# Tuning a nanobody against an addiction module antitoxin

The target is an addiction module antitoxin, possibly a single domain of it: MPRTTTMTIRVSGALSEFVATNVGEDGAYENVSEYIRDLIRRDKERAEREAFDRLKAELNRAYAAPEDSYMPLTAAEVIARNRT

The starting nanobody, numbered sequentially along its chain: QVQLVESGGGSVQAGGSLRLSCAASGKTHILYAMGWFRQAPGKEREGVAALKTKDGSTYYADSVKGRFTVSLDNAKNTVYLQMNSLKPEDTALYYCAAVKGPFFDGLYDSEFDYWGQGTQVTVSA

Predicted starting complex, target first:
């Protein structure tokens, strides 16, 4: 089962005002929790893109040896894992 | 809630031009960026162009730089894609997409929260 975590965060000053502009009927998010969840989701997706880019770079360096012996396995594995 | 409606797709010969339109309605003041994606048969959907609604900053895929121009009419909440020097490789279903809140990190599918139904562009050799 997925684990759940409760977090309590104090935000003040200009950051508090900024958050308030994004929450509520006139904002993009219904409440502060949804705002924070989306922030975390976007940061996670950014980190995953960076990890994928590092893996691609490592495979490209490893693939610099003669191409005909490695290509189908390497490309298929990377593509399949990243698509799900 | 935001709704996006594309128009302007069609068929054109290589070297020709088309202009796509995407009208946004609903809670449009929350939109931080608007843009275009495309998907050719058998390929992954890819980002084409986008712009930030507040400062007009534009972003383009390398494959379309110099040929495509994205623009926004704030009064109509409508984003346009001017496509010039079209190539058969540009044949795809073109989607309008938009980003809510103050987040935009590039032409990544997962960054866009609202999507249109798509309009077909076909470029004949």
């Amino acid at each position: 089962m997925p684990r759940t975590t409760t977090m309590t965060i104090r935000v003040s000053g200009a950051l508090s005002e900024f958050v308030a502009t994004n929450v509520g009927e006139d904002g993009a998010y219904e409440n502060v929790s949804e705002y924070i969840r989306d922030l975390i989701r976007r940061d996670k997706e950014r980190a995953e893109r960076e990890a994928f880019d590092r893996l691609k770079a490592e495979l490209n360096r490893a693939y610099a040896a003669p191409e005909d012996s490695y290509m189908p396995l390497t490309a298929a594995e990377v593509i399949a894992r990243n698509r799900t | 809630q935001v709704q996006l409606v594309e128009s302007g797709g069609g068929s054109v010969q290589a070297g020709g031009s088309l202009r796509l339109s995407c009208a946004a309605s609903g809670k449009t003041h929350i939109l931080y960026a608007m843009g275009w994606f495309r998907q050719a048969p058998g390929k992954e959907r890819e980002g084409v162009a986008a712009l930030k609604t507040k400062d007009g900053s534009t972003y383009y895929a390398d494959s379309v730089k110099g040929r495509f121009t994205v623009s926004l009419d704030n009064a109509k909440n409508t984003v346009y894609l001017q496509m010039n020097s079209l190539k058969p490789e540009d044949t795809a279903l073109y989607y309008c997409a938009a980003v809510k809140g103050p987040f935009f990190d590039g032409l990544y599918d997962s960054e866009f929260d609202y999507w249109g139904q798509g309009t077909q562009v076909t470029v004949s050799a």

Every structure and binding change here is a computer prediction, not an experimental observation.

## Lys27 to Ala, Gly101 to Asp, Phe103 to Leu and Asp113 to Asn

Which is predicted to bind more strongly, this mutant or the starting nanobody, our running best? The starting nanobody. One swap lies in the binder's CDR1 loop and three in CDR3. Neither design can be placed reliably on the target, so contacts offer no explanation.

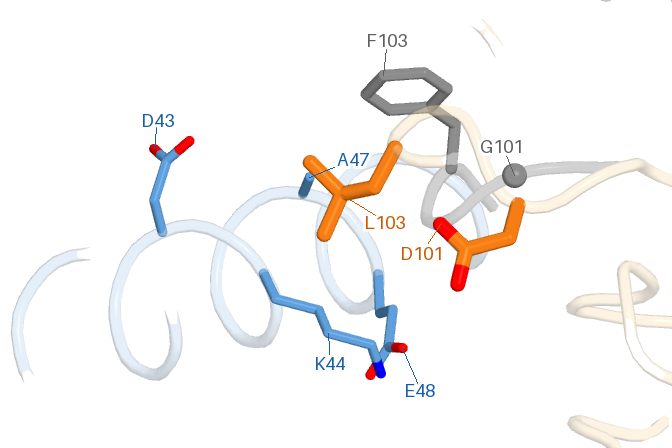
Phe103 to Leu and Gly101 to Asp near target Asp43, Lys44, Ala47 and Glu48, with the old binder overlaid on the new pose, old side chains gray, new ones orange and target residues blue. Here and below, any dashes link polar atoms that lie close in one sampled model; the description keeps to bonds found in a majority of the models.

## Val99 to Glu, Phe103 to Gly and Tyr108 to Phe

Where does this mutant land relative to the running best? Below it in predicted binding. The binder's CDR3 gains a charge and loses a ring and a hydroxyl, but with its placement still uncertain, no swap can be blamed.

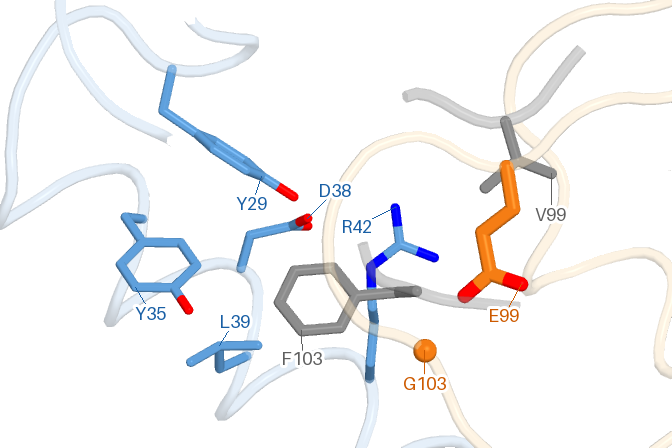
Phe103 to Gly and Val99 to Glu, with target Tyr29, Tyr35, Leu39 and Arg42.

## Lys27 to Pro, Phe103 to Pro and Tyr108 to Asp

With these swaps, would you expect a stronger or weaker binder? Weaker, by prediction. Prolines restrict the backbone and might constrain CDR1 and CDR3 awkwardly, though there is no dependable structure to check.

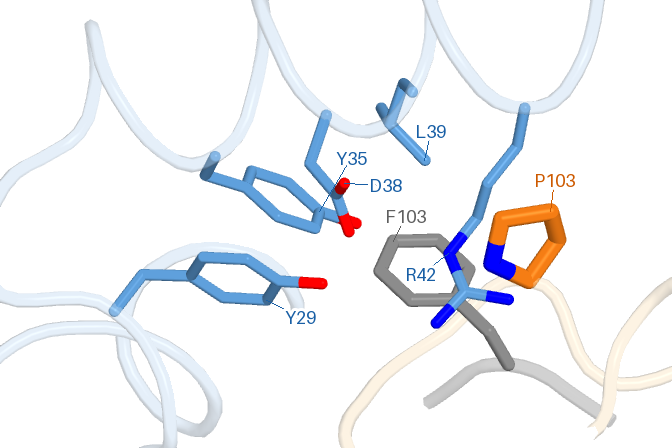
Phe103 to Pro, with target Tyr29, Tyr35, Leu39 and Arg42.

## Phe104 to Tyr

Is this swap likely to make the binder stickier? No, predicted binding is about unchanged. The model does now find a credible arrangement, with the CDR3 tyrosine against target Arg42 and Arg46. Aromatic rings suit arginine's flat, charged tip, but this swap alone is not enough to be kept.

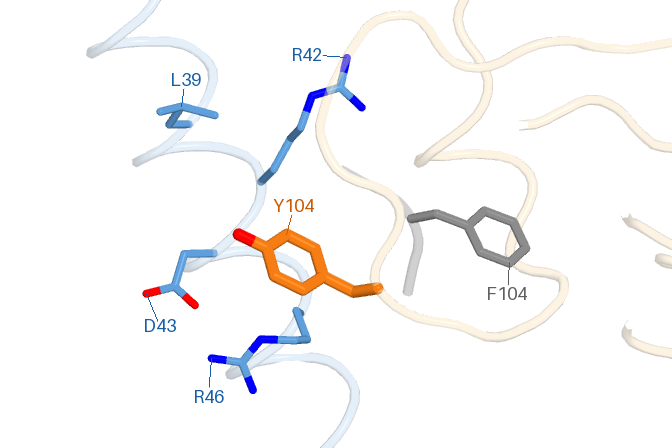
Phe104 to Tyr near target Leu39, Arg42, Asp43 and Arg46, with the old binder overlaid on the new pose.

## His29 to Arg, Phe103 to Tyr, Asp109 to Glu and Glu111 to Asp

Would these swaps count as affinity maturation? No, computed affinity stays roughly flat. The three in CDR3 are conservative, while the one in CDR1 adds positive charge. How the binder sits remains unresolved.

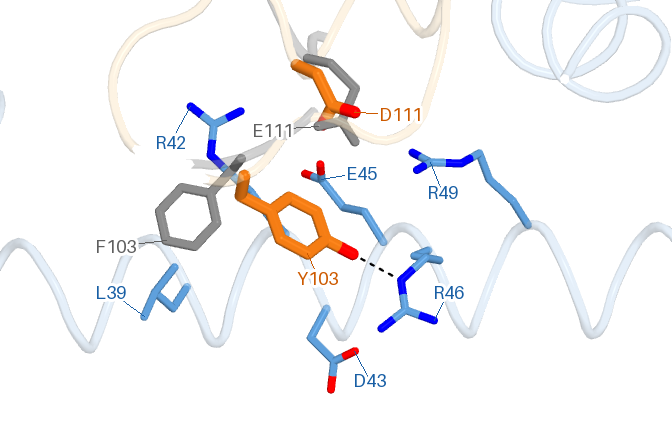
Phe103 to Tyr and Glu111 to Asp near target Leu39, Arg42, Glu45 and Arg49, with the old binder overlaid on the new pose.

## Ile30 to Lys

Rank this mutant against the running best: which should bind more strongly? The prediction favors the running best. This CDR1 position may prefer a hydrophobic side chain to a long, charged one, although no reliable contacts confirm that.

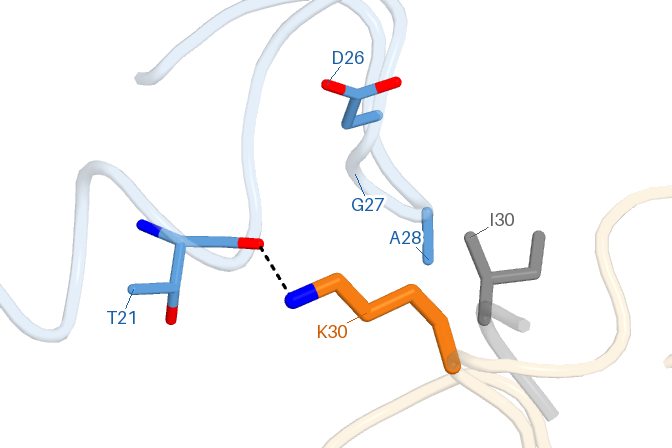
Ile30 to Lys, with target Thr21, Asp26, Gly27 and Ala28.

## Tyr32 to Gly, Thr53 to Ile and Phe103 to His

Where do these swaps leave predicted binding? On par with the running best. In CDR3, binder His103 hydrogen-bonds to target Tyr29 and rests against Leu39 and Arg42. Binder Gly32 in CDR1 and Ile53 in CDR2 make no lasting contact. Plausible contacts do not guarantee a gain, and the mutant is set aside.

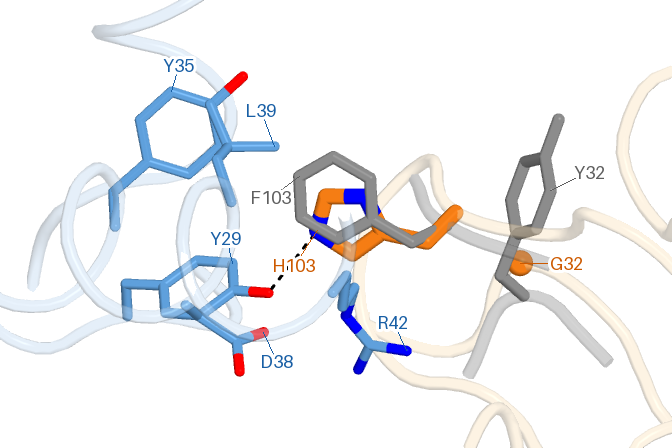
Phe103 to His and Tyr32 to Gly, with target Tyr29, Tyr35, Leu39 and Arg42.

## Ser110 to Asn

Would you call this mutant a stronger or weaker binder? Neither; it is computed to be comparable. The new CDR3 asparagine leans on target Glu45, but one small polar side chain apparently serves about as well as the other. Serine stays.

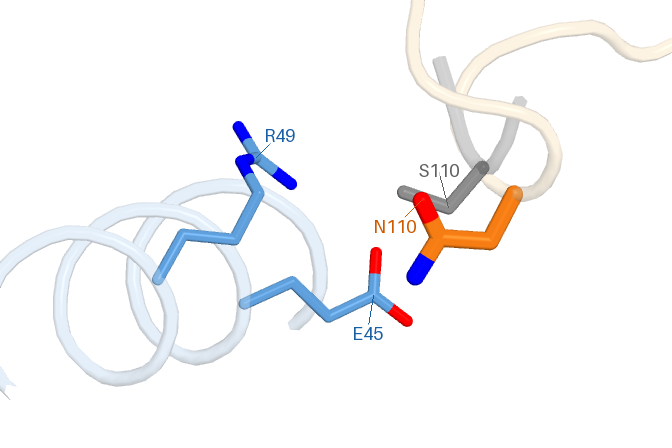
Ser110 to Asn, with target Glu45 and Arg49.

## Pro102 to Asp, Tyr108 to Phe and Ser110 to Gly

Are these swaps likely to make the binder stickier? No, it is predicted to be less sticky. Removing a proline and adding a glycine could loosen CDR3, but that is a guess without a trustworthy structure.

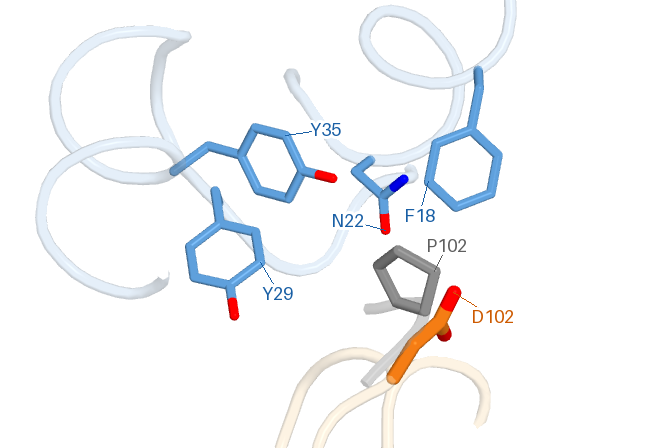
Pro102 to Asp, with target Phe18, Asn22, Tyr29 and Tyr35.

## Ile30 to Val, Lys100 to Arg, Phe104 to Tyr and Glu111 to Asp

Would this set mature affinity? Yes, in the model it does, and all four swaps enter the running best.

The binder now has a defined position. Its Val30 nestles against target Gly27 and Ala28. Binder Arg100 lies along target Ala28 and Tyr29, hydrogen-bonds to the Ala28 backbone and forms a salt bridge with Glu34. Arginine's broad tip has more hydrogen-bond donors than lysine's, which may help it serve both partners despite the like charge of target Arg42 nearby.

Binder Tyr104 meets target Arg46. Binder Asp111 makes a backbone hydrogen bond to target Arg42 and a salt bridge with Arg49, though it sits near the similarly charged Glu45. Tyr104 was neutral alone, and no single swap can claim the gain.

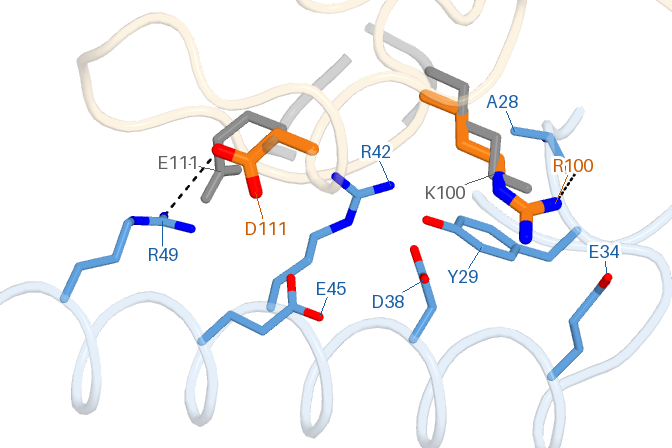
Lys100 to Arg and Glu111 to Asp, with target Ala28, Tyr29, Glu34, Arg42, Glu45 and Arg49.

## Lys27 to Phe, Arg100 to Lys, Tyr108 to Leu and Asp111 to Ser

Which should bind more strongly, this mutant or the running best? The running best, by a large predicted margin. In it, binder Lys27 hydrogen-bonds to the backbone of target Glu25 and Gly27, Tyr108 lies against target Arg49, and Arg100 and Asp111 each form a salt bridge. With all four replaced, the model cannot place the binder reliably, and their shares of the loss are unknown.

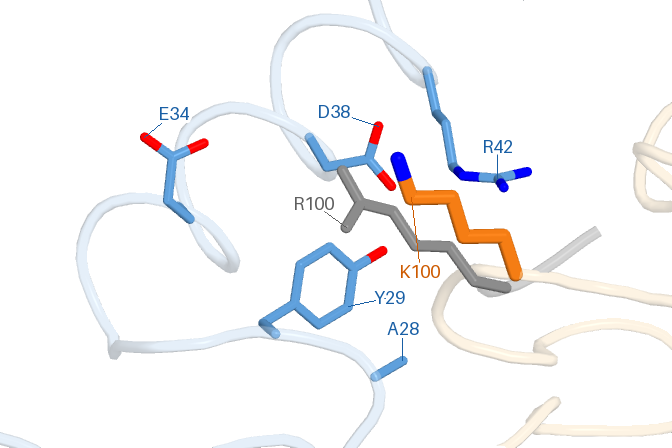
Arg100 to Lys, with target Ala28, Tyr29, Glu34, Asp38 and Arg42.

## Val30 to Ile, Arg100 to Lys, Tyr104 to Phe and Asp109 to Glu

Where does this mutant land? Below the running best in predicted binding. Binder Lys100 still touches target Ala28 and Tyr29 but lacks arginine's hydrogen bond and salt bridge, suggesting that charge alone is insufficient. Binder Phe104 loses hold of target Arg46, Ile30 keeps valine's contacts, and position 109 has no steady partner either way.

Elsewhere, binder Ser110 loses hydrogen bonds to target Arg41 and Glu45. Binder His29, Pro102 and Phe103 newly touch target Asp26, Phe18 and Leu39, respectively, which apparently does not compensate.

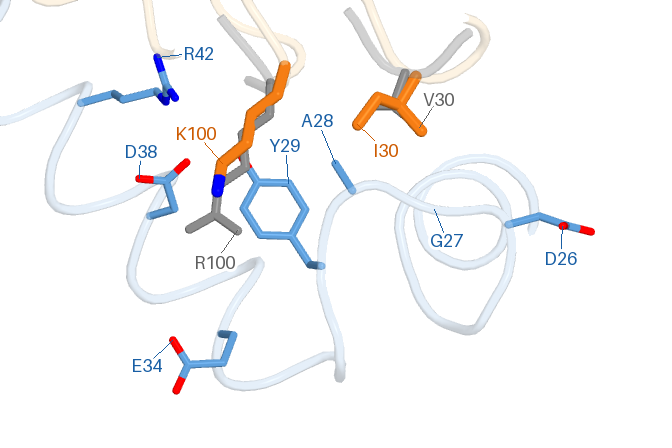
Arg100 to Lys and Val30 to Ile, with target Gly27, Ala28, Tyr29 and Glu34.

## Arg100 to Leu

Would you expect a stronger or weaker binder? Far weaker, the model predicts, and its placement becomes uncertain. Leucine offers a hydrophobic surface but can neither pair with target Glu34 nor donate a side-chain hydrogen bond to the Ala28 backbone. This lone swap suggests that binder Arg100 is an anchor.

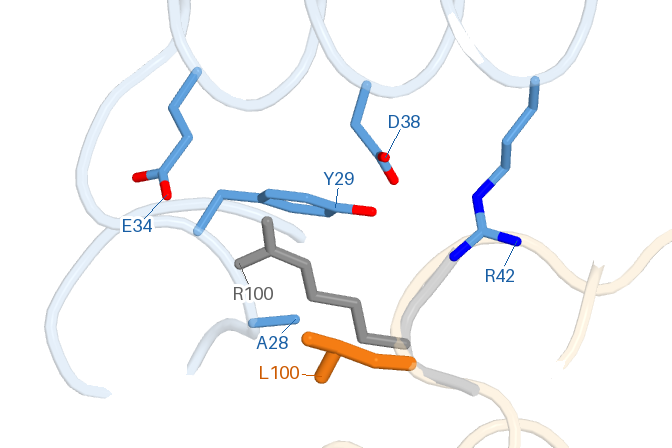
Arg100 to Leu, with target Ala28, Tyr29, Glu34, Asp38 and Arg42.

## Tyr108 to Asp

Is this swap likely to make the binder stickier? No, less sticky by prediction, with no dependable arrangement. An acid might seem a natural partner for target Arg49, but that arginine already pairs with binder Asp111. The tyrosine's broad face probably matters more than another charge.

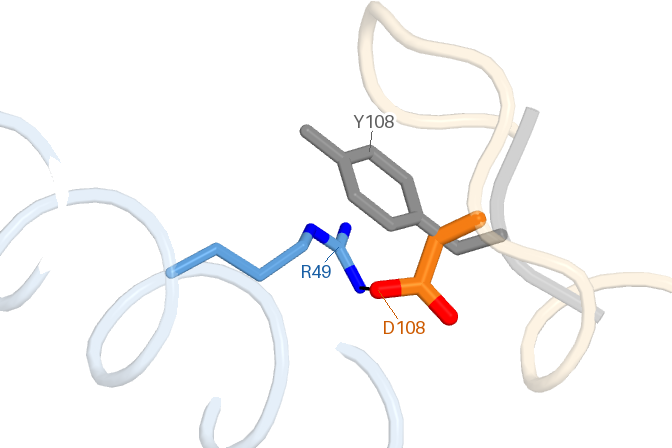
Tyr108 to Asp, with target Arg49.

## Tyr108 to Thr

Would this be an affinity-maturing swap? No, it erodes computed affinity and leaves the binder's position in doubt. Threonine keeps a hydroxyl but lacks the reach and flat surface that tyrosine offers target Arg49. Together with the aspartate result, this points toward the ring, or at least its bulk.

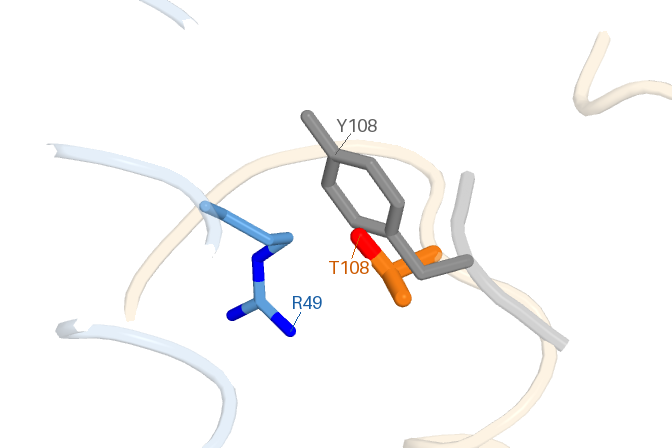
Tyr108 to Thr, with target Arg49.

## Tyr32 to Gly, Arg100 to Thr, Asp109 to Glu and Asp113 to Ala

Which ranks higher in predicted binding, this mutant or the running best? The running best, by far, and the mutant has no reliable placement. Binder Tyr32 only grazed target Phe18 and Asn22, and Asp109 had no steady partner. The likelier costs are two salt bridges: binder Arg100 to target Glu34, and binder Asp113 to target Arg42.

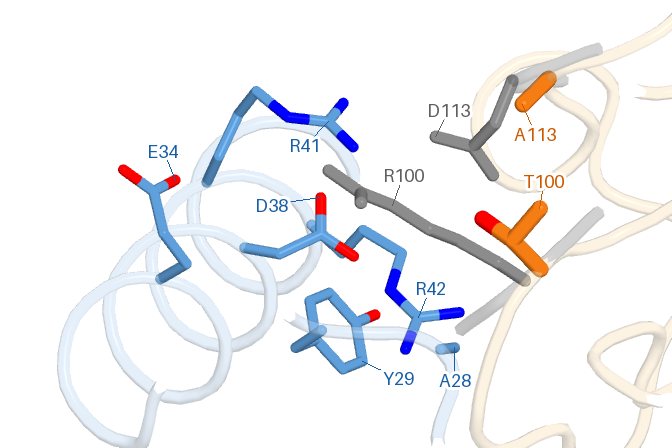
Arg100 to Thr and Asp113 to Ala, with target Tyr29, Glu34, Asp38 and Arg42.

## Tyr32 to His, Phe103 to Tyr and Asp109 to Glu

Where does this mutant land relative to the running best? Above it in predicted binding, so all three swaps are kept. Binder position 32 gives up its faint contact with target Phe18 and Asn22, and none of the new side chains touches the target steadily. Contacts do not explain the gain, which might come from loop shape.

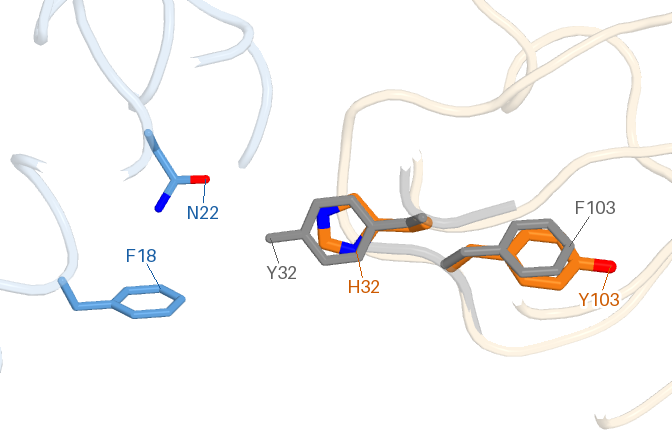
Tyr32 to His and Phe103 to Tyr, with target Phe18 and Asn22.

## Asp105 to Gly

Would you call this mutant stronger or weaker? Stronger, as modelled, and the swap is kept. Neither residue contacts the target consistently, so the effect is probably indirect. Glycine may let CDR3 turn more comfortably, or removing the charge may help.

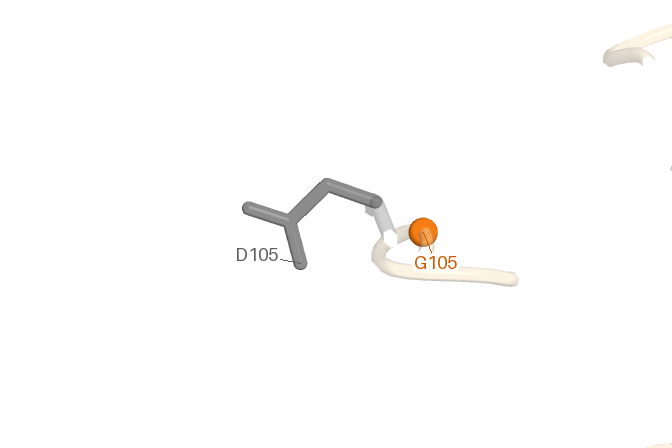
Asp105 to Gly, with no target residue close enough to draw.

## What the predictions favor

That last mutant is the best overall: QVQLVESGGGSVQAGGSLRLSCAASGKTHVLHAMGWFRQAPGKEREGVAALKTKDGSTYYADSVKGRFTVSLDNAKNTVYLQMNSLKPEDTALYYCAAVRGPYYGGLYESDFDYWGQGTQVTVSA

It carries Ile30 to Val, Tyr32 to His, Lys100 to Arg, Phe103 to Tyr, Phe104 to Tyr, Asp105 to Gly, Asp109 to Glu and Glu111 to Asp. It is predicted to bind far better than the start, with moderate confidence in the interface.

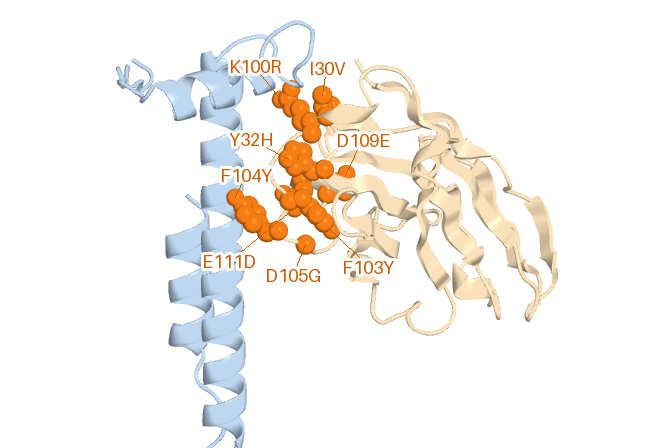
The final complex, with the target pale blue, the binder pale orange and side chains that differ from the start as orange spheres.

At the target's loop from Gly24 to Tyr29, the predictions favor backbone hydrogen bonds, made by binder Lys27 and His29, and a compact hydrophobic residue such as binder Val30. Above all, they favor arginine at binder position 100, linking that loop to target Glu34.

Along the target's arginine-rich helix, they favor tyrosines at binder positions 104, against Arg42 and Arg46, and 108, against Arg49. Binder Asp111 and Asp113 supply acids for target Arg49 and Arg42, Ser110 provides a small polar partner for target Arg41, Glu45 and Arg49, and Pro102 covers target Leu39. Away from the contacts, glycine is preferred to aspartate at binder position 105.

The models argue against replacing binder Arg100, shrinking Tyr108 or putting lysine at position 30. Further acids also call for care, since target Asp38 and Glu45 already lie close to the binder's own.